A glutamate on a helix of our target, a DUF4286 domain-containing protein from Bacteroidota, is where the first and second binding loops of a nanobody meet. We'll follow that nanobody through a ranked series of mutants. Every structure and outcome here comes from computation, and none from experiment.

Here is the target: MAKIVYNVTILIENDVREEWLNWMNEHHVPDVMATGCFTESKVMKVLVDDPQAIATTYACHYVANSMGDYQSYVDNHAEKLRKEAVDRYGNKMNAFRTLLEVVE

And here is the starting nanobody: DVQLVESGGGLVQPGGSLRLSCAASGFTFSRSAMGWFRQAPGKEREFIGSISKDGGRTFYAVSEKGRFTISRDNSKNTLYLQMNSLRPEDTAVYYCAAFIARGSVMSKYWGQGTLVTVSS

Predicted complex (target, then binder):
Amino acid sequence: MAKIVYNVTILIENDVREEWLNWMNEHHVPDVMATGCFTESKVMKVLVDDPQAIATTYACHYVANSMGDYQSYVDNHAEKLRKEAVDRYGNKMNAFRTLLEVVE
Amino acid sequence: DVQLVESGGGLVQPGGSLRLSCAASGFTFSRSAMGWFRQAPGKEREFIGSISKDGGRTFYAVSEKGRFTISRDNSKNTLYLQMNSLRPEDTAVYYCAAFIARGSVMSKYWGQGTLVTVSS
Repeated sequence: MAKIVYNVTILIENDVREEWLNWMNEHHVPDVMATGCFTESKVMKVLVDDPQAIATTYACHYVANSMGDYQSYVDNHAEKLRKEAVDRYGNKMNAFRTLLEVVE
Repeated sequence: DVQLVESGGGLVQPGGSLRLSCAASGFTFSRSAMGWFRQAPGKEREFIGSISKDGGRTFYAVSEKGRFTISRDNSKNTLYLQMNSLRPEDTAVYYCAAFIARGSVMSKYWGQGTLVTVSS
């Protein structure tokens, strides 16, 4: 059964970046993991050389054991958890999502 | 080493109740969300529910409709599952899970399981 990586790319304005990262690590990522749909997560900073940037980009990977586990997340949890992030950070955060299959 | 040891399983009649416990060691229990899963014979492991590190938020599987209650006692490093109104289809091995962060990575760790059999 092919593993699925749910990748969320987040652009977060620098003036809230440290607070957002703490919230991600202490609350949001644990809540996503606690849905039971994923076996692992990883938060990474996207390296960009732009001295004019007012925002920082992160990639957050969540590993699901199957498409079914990912679909369960979308069907039962994603709307609520995404809304919590949007409500907290509004227009200071923008997110893009990509679904990946692990190639063995 | 992370250890999760489930107990409290056994034979119970339909309509009965059981309380499962999960004793945790080898990590900071109060900083980790915890969960319960089960695996019935011939089926895949199924999420039951989970609880946040401070107990303030719980998630339950959509199929679960108030028969099961998850709680935790951080002073005893113990996770609980109260199961009421048990049915034969609840027969399964019940697993404790911990969601443990190591740096930027969070992973799920499992216990060995405890068998619950619901039969008349």

Numbering runs sequentially along each chain, with no antibody scheme. Our glutamate is the target's E26. The binder's CDR1 and CDR2 face the helical stretch from there to T35, while CDR3 runs beside the target strand from T39 to V43. Each mutant is made from the current lead, the best binder so far.

We begin with F59Y, and predicted binding is greatly reduced. In CDR2, the phenylalanine rests against the target's D31, A34 and T35. With tyrosine, the binder cannot be placed reliably, so we can only suspect that the added hydroxyl fits poorly.

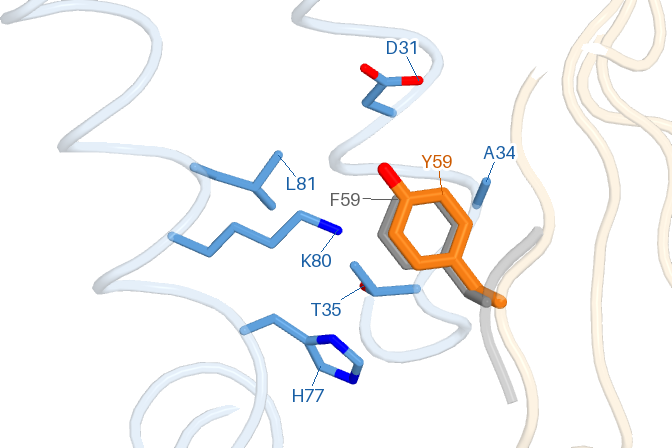
F59Y near the target's D31, A34 and T35, with the old side chain gray, the new one orange and target residues blue. Here and below, any dashes link polar atoms that lie close in one sampled model; the text goes by what most predictions agree on, which may be fewer bonds.

S52D and S104G together rank far lower. In the lead, S52 of CDR2 has no consistent partner, and S104 of CDR3 shares a backbone hydrogen bond with the target's V43. The mutant's position on the target is uncertain, and we cannot separate the two effects.

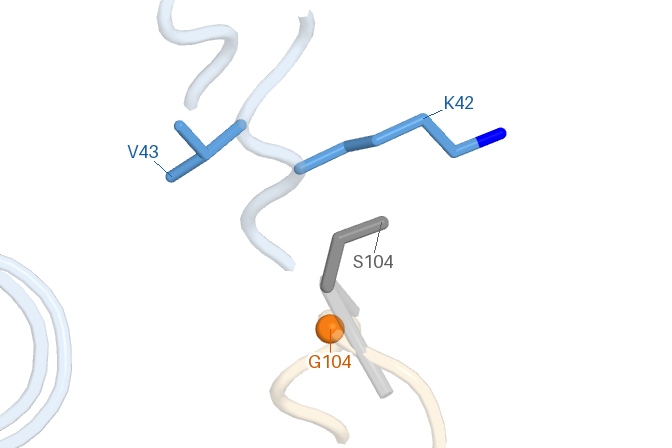
S104G, laid onto the earlier design's pose, beside the target's K42 and V43.

With S107R, predicted binding is greatly improved. This CDR3 serine only grazes the target's M33, T39 and E40, whereas arginine lies against E40 and forms a salt bridge with it. Its length and charge probably let it use a carboxylate that serine can hardly reach. This becomes the current lead.

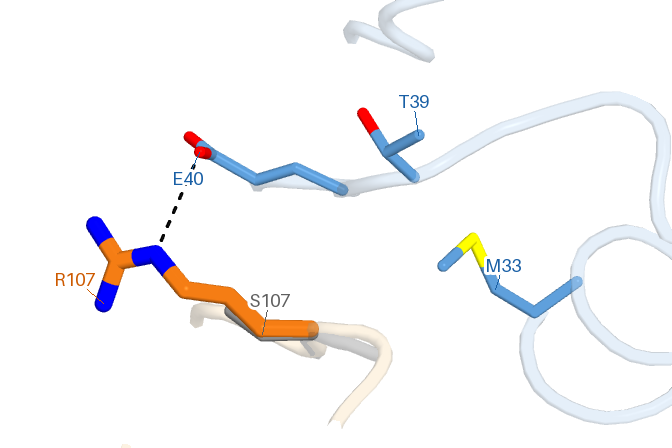
S107R beside the target's M33, T39 and E40.

R31Q is computed to be strongly unfavorable. The CDR1 arginine forms a salt bridge with the target's E26, which glutamine scarcely meets. A polar but neutral side chain seems a poor substitute for the charge.

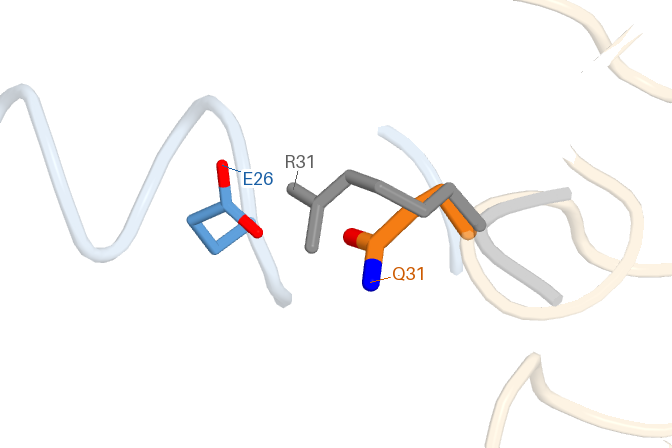
R31Q and the target's E26.

K108R ranks higher. This CDR3 lysine sits against the target's T39, and their backbones share a hydrogen bond. Arginine keeps all that and adds a hydrogen bond to the backbone of the target's G36, plausibly because its broad guanidinium group offers donors in more directions. We carry it forward with R107.

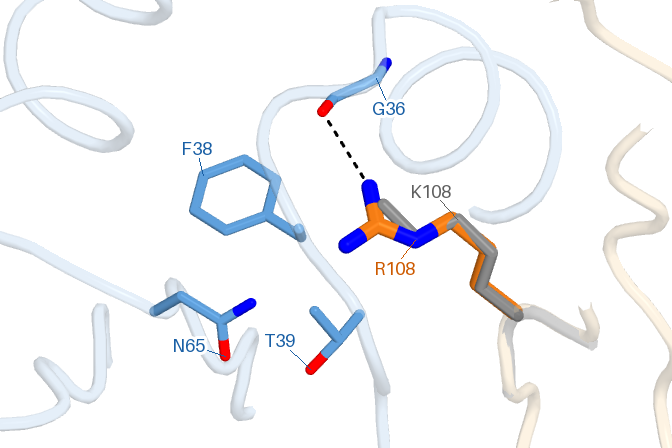
K108R near the target's G36, F38 and T39.

The S104I mutant is expected to be a much weaker binder. Isoleucine leans on the target's K42, but the backbone hydrogen bond to V43 is gone. A bulky, branched side chain may shift this part of CDR3 away from the strand.

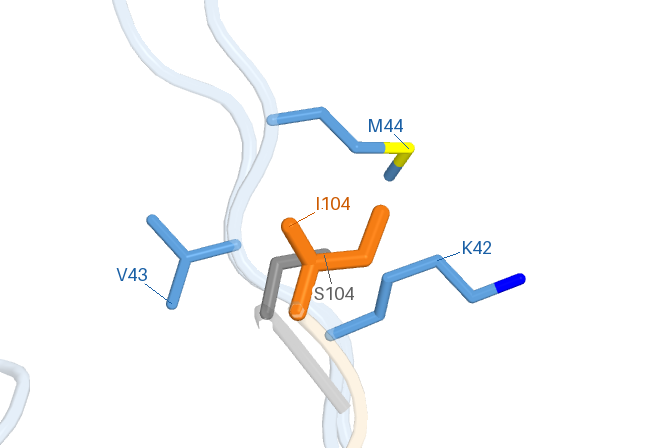
S104I beside the target's K42, V43 and M44.

Now take S104G alone: predicted binding is reduced. Glycine also loses the bond to the target's V43, and only skims the strand from S41 to V43. Since that bond uses backbone atoms, serine's role may be to hold a loop shape that flexible glycine relaxes.

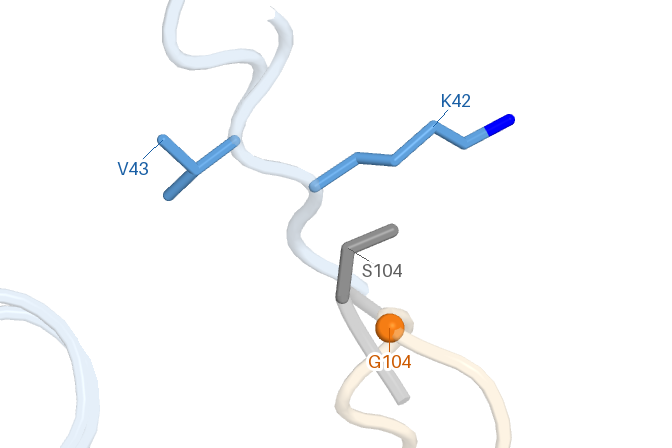
S104G with the target's K42 and V43.

Over in CDR2, S50P ranks far lower. Serine touches the target's A34 and hydrogen-bonds to its backbone, while proline only touches it. Elsewhere, the binder's R31 loses its salt bridge to the target's E26, K53 its hydrogen bond to that residue, and R57 its close fit against the target's D31. Such scattered losses suggest that the rigid ring disturbs how the binder sits.

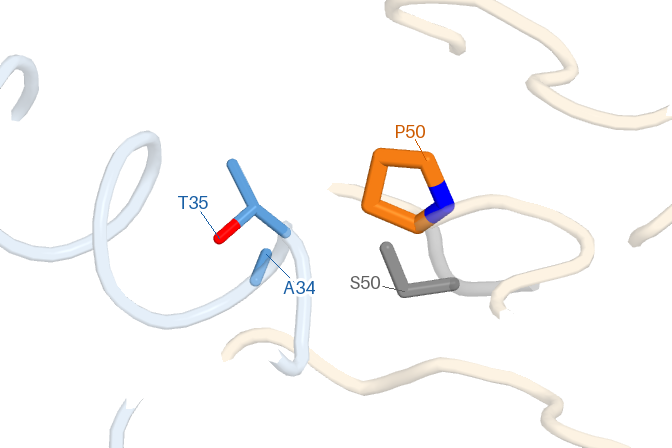
S50P next to the target's A34 and T35.

R57Q sharply reduces predicted binding. This CDR2 arginine lies near the target's positive K80, yet forms salt bridges with D31 and E84. Glutamine hardly reaches D31, and the binder's F59 leaves the target's T35. Framework residues F37 and F47 gain contacts, apparently too little to offset the lost charge pairing.

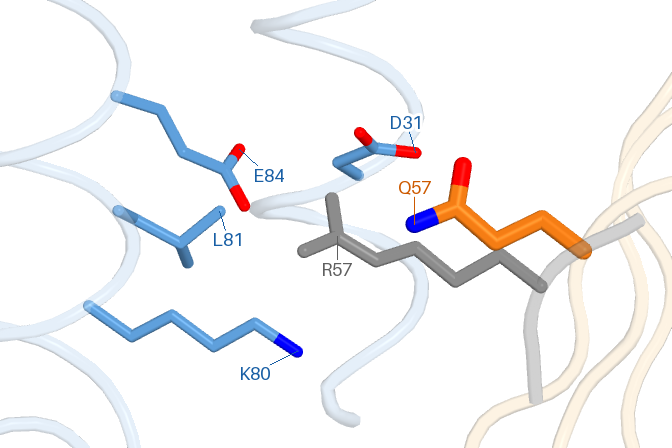
R57Q among the target's D31, K80, L81 and E84.

S50T is computed to be highly unfavorable. Threonine preserves serine's contact and hydrogen bond with the target's A34, but the binder's R57 and F59 no longer lie snugly against the target's D31 and T35, respectively. Taken with proline, this suggests there is little room at position 50, even for a methyl group.

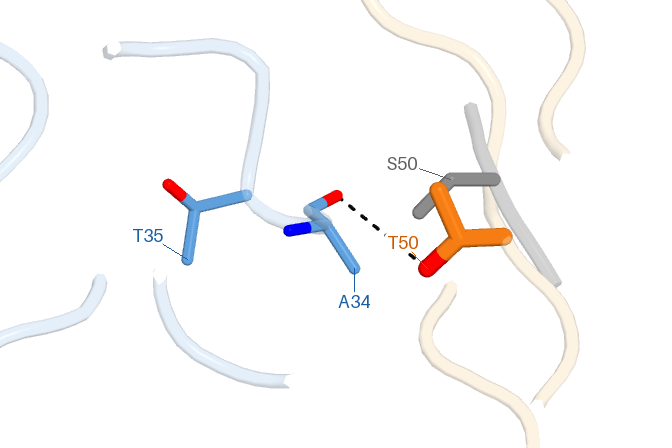
S50T next to the target's A34 and T35.

K53H ranks lower. The CDR2 lysine holds the target's E26 through a salt bridge and a hydrogen bond to its backbone. Histidine, shorter and mostly neutral, makes only glancing contact, which probably explains the drop.

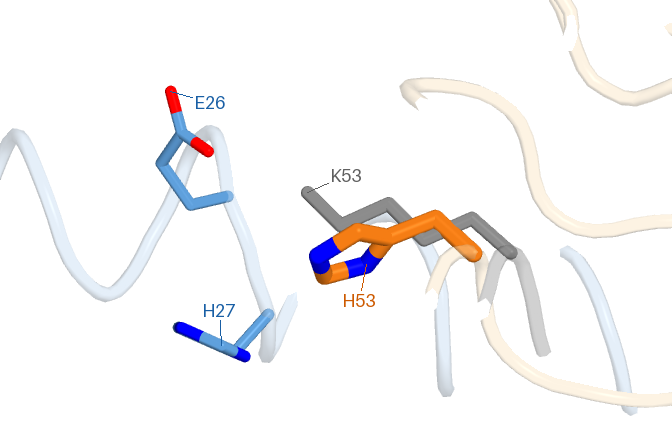
K53H beside the target's E26 and H27.

With A101R, we expect a stronger binder. The CDR3 alanine has no regular contact, but arginine extends to the target's N25 and forms a salt bridge with E26. A long, positive side chain appears to bring an idle position into the interface. R101 joins R107 and R108 in the current lead.

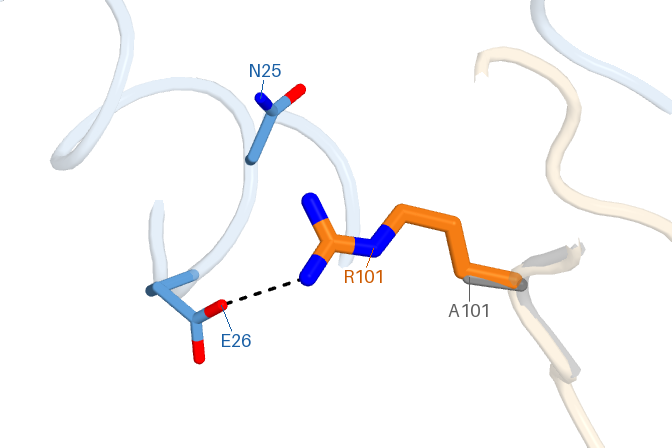
A101R with the target's N25 and E26.

R107T ranks far lower. Threonine gives up the salt bridge to the target's E40 and merely brushes M33, T39 and E40, as serine did. That supports the idea that this position needs reach and charge.

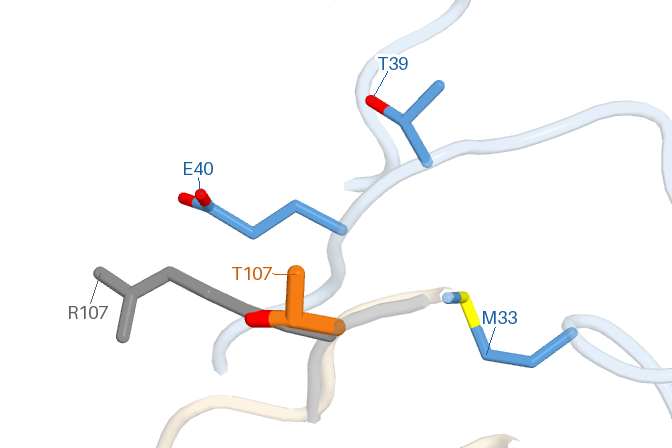
R107T beside the target's M33, T39 and E40.

M106Y is computed to be unfavorable. This CDR3 methionine nestles against the target's P30 and M33, with a backbone hydrogen bond to S41. Tyrosine keeps these and also presses on V29 and S41. However, the binder's S104 loses its bond to the target's V43, and V105 its contact with the target's K42, so the large ring may displace its neighbors.

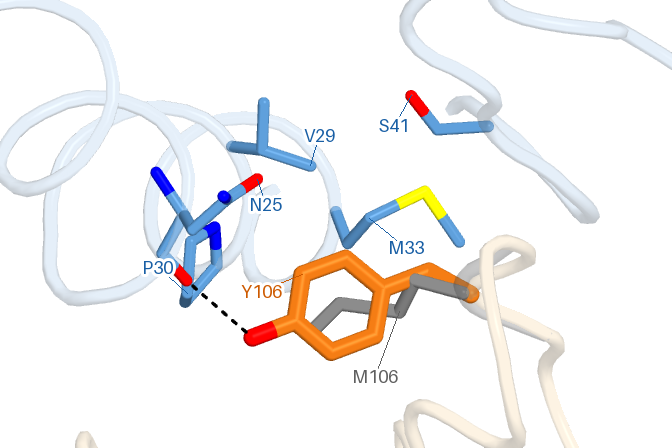
M106Y among the target's V29, P30, M33 and S41.

M106I leaves predicted binding essentially unchanged. Isoleucine retains methionine's contacts and adds the target's V29, while the binder's R101 trades its salt bridge for a hydrogen bond to the backbone of the target's N25. This nonpolar patch seems to accept either medium-sized side chain. The lead keeps methionine.

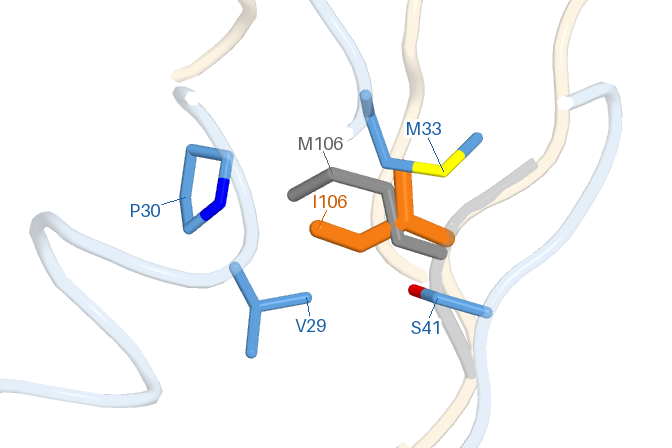
M106I among the target's V29, P30, M33 and S41.

Combine S50G with F99Y, and predicted binding is improved. Glycine gives up the hydrogen bond to the target's A34, and the CDR3 ring at 99 leaves A34 but stays on M33. The binder's F37 and F59 pick up the target's G36 and H77, and R101 again trades its salt bridge for the bond to N25. The binder's R57 fits less closely against D31, and S104 loses its bond to V43. Perhaps the smaller residue lets the interface resettle, but neither mutation can take the credit alone. Both enter the current lead.

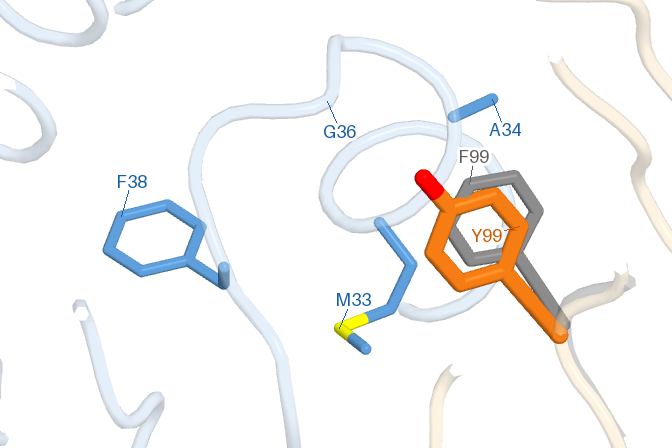
F99Y near the target's M33, A34, G36 and F38.

Y99H with R108S ranks lower. Histidine stays against the target's M33 and adds a hydrogen bond to its backbone. Serine keeps the contacts with the target's T39 and adds a bond there, but loses arginine's bond to G36. That loss or the smaller ring could be responsible; the contacts don't settle it.

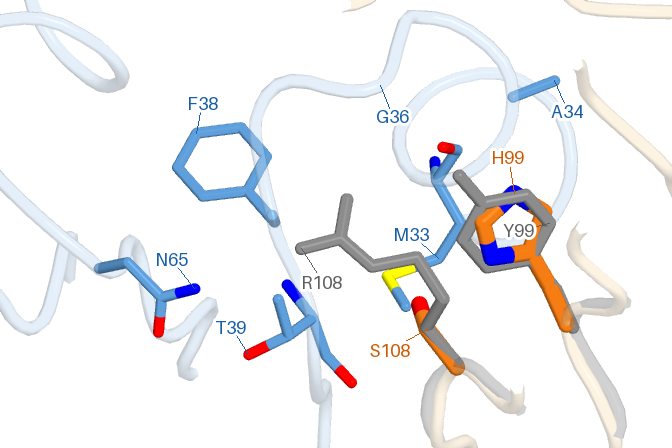
R108S and Y99H around the target's M33, G36 and T39.

For V105L, predicted binding is about the same. Either CDR3 side chain lies against the target's E40 and K42, although with leucine the binder's R107 sits less closely on E40. The extra carbon brings no evident benefit, and valine stays.

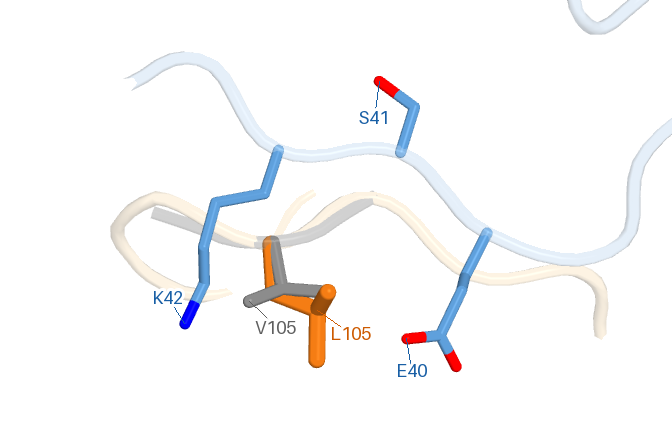
V105L beside the target's E40, S41 and K42.

So the best design overall carries S50G, F99Y, A101R, S107R and K108R. It ranks far higher than the start, and its interface is predicted with confidence.

Here is its sequence: DVQLVESGGGLVQPGGSLRLSCAASGFTFSRSAMGWFRQAPGKEREFIGGISKDGGRTFYAVSEKGRFTISRDNSKNTLYLQMNSLRPEDTAVYYCAAYIRRGSVMRRYWGQGTLVTVSS

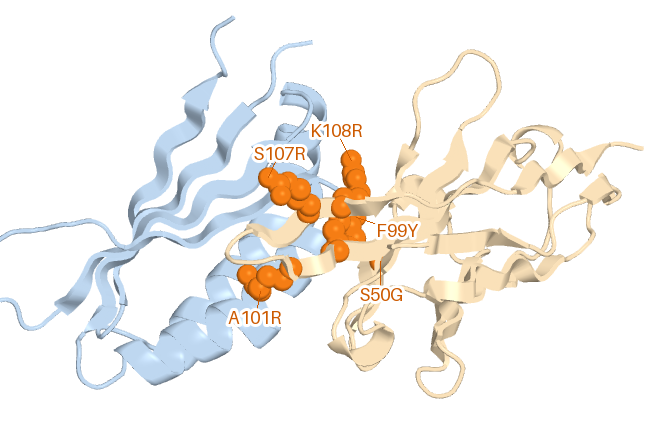
The whole final complex, with the target pale blue, the binder pale orange and side chains that differ from the start as orange spheres.

What, then, does this target want? The predictions favor long, positive side chains facing its acidic residues: the binder's R31 and K53 at E26, R57 at D31 and E84, and R107 at E40. They also favor arginine at binder positions 101 and 108, reaching the target's backbone at N25 and G36.

Among those charges, they favor nonpolar contact: the binder's F59 over the target's A34 and T35, methionine or isoleucine at 106 against P30 and M33, and valine or leucine at 105 along the strand. Binder position 50 does best when small, with glycine favored in the company of tyrosine at 99, and position 104 does best as serine.

The predictions argue against replacing the salt-bridging residues with shorter, neutral ones, against proline or threonine at 50, and against glycine or isoleucine at 104. They also disfavor tyrosine at 59 or 106, where the target seems to leave little room for extra bulk.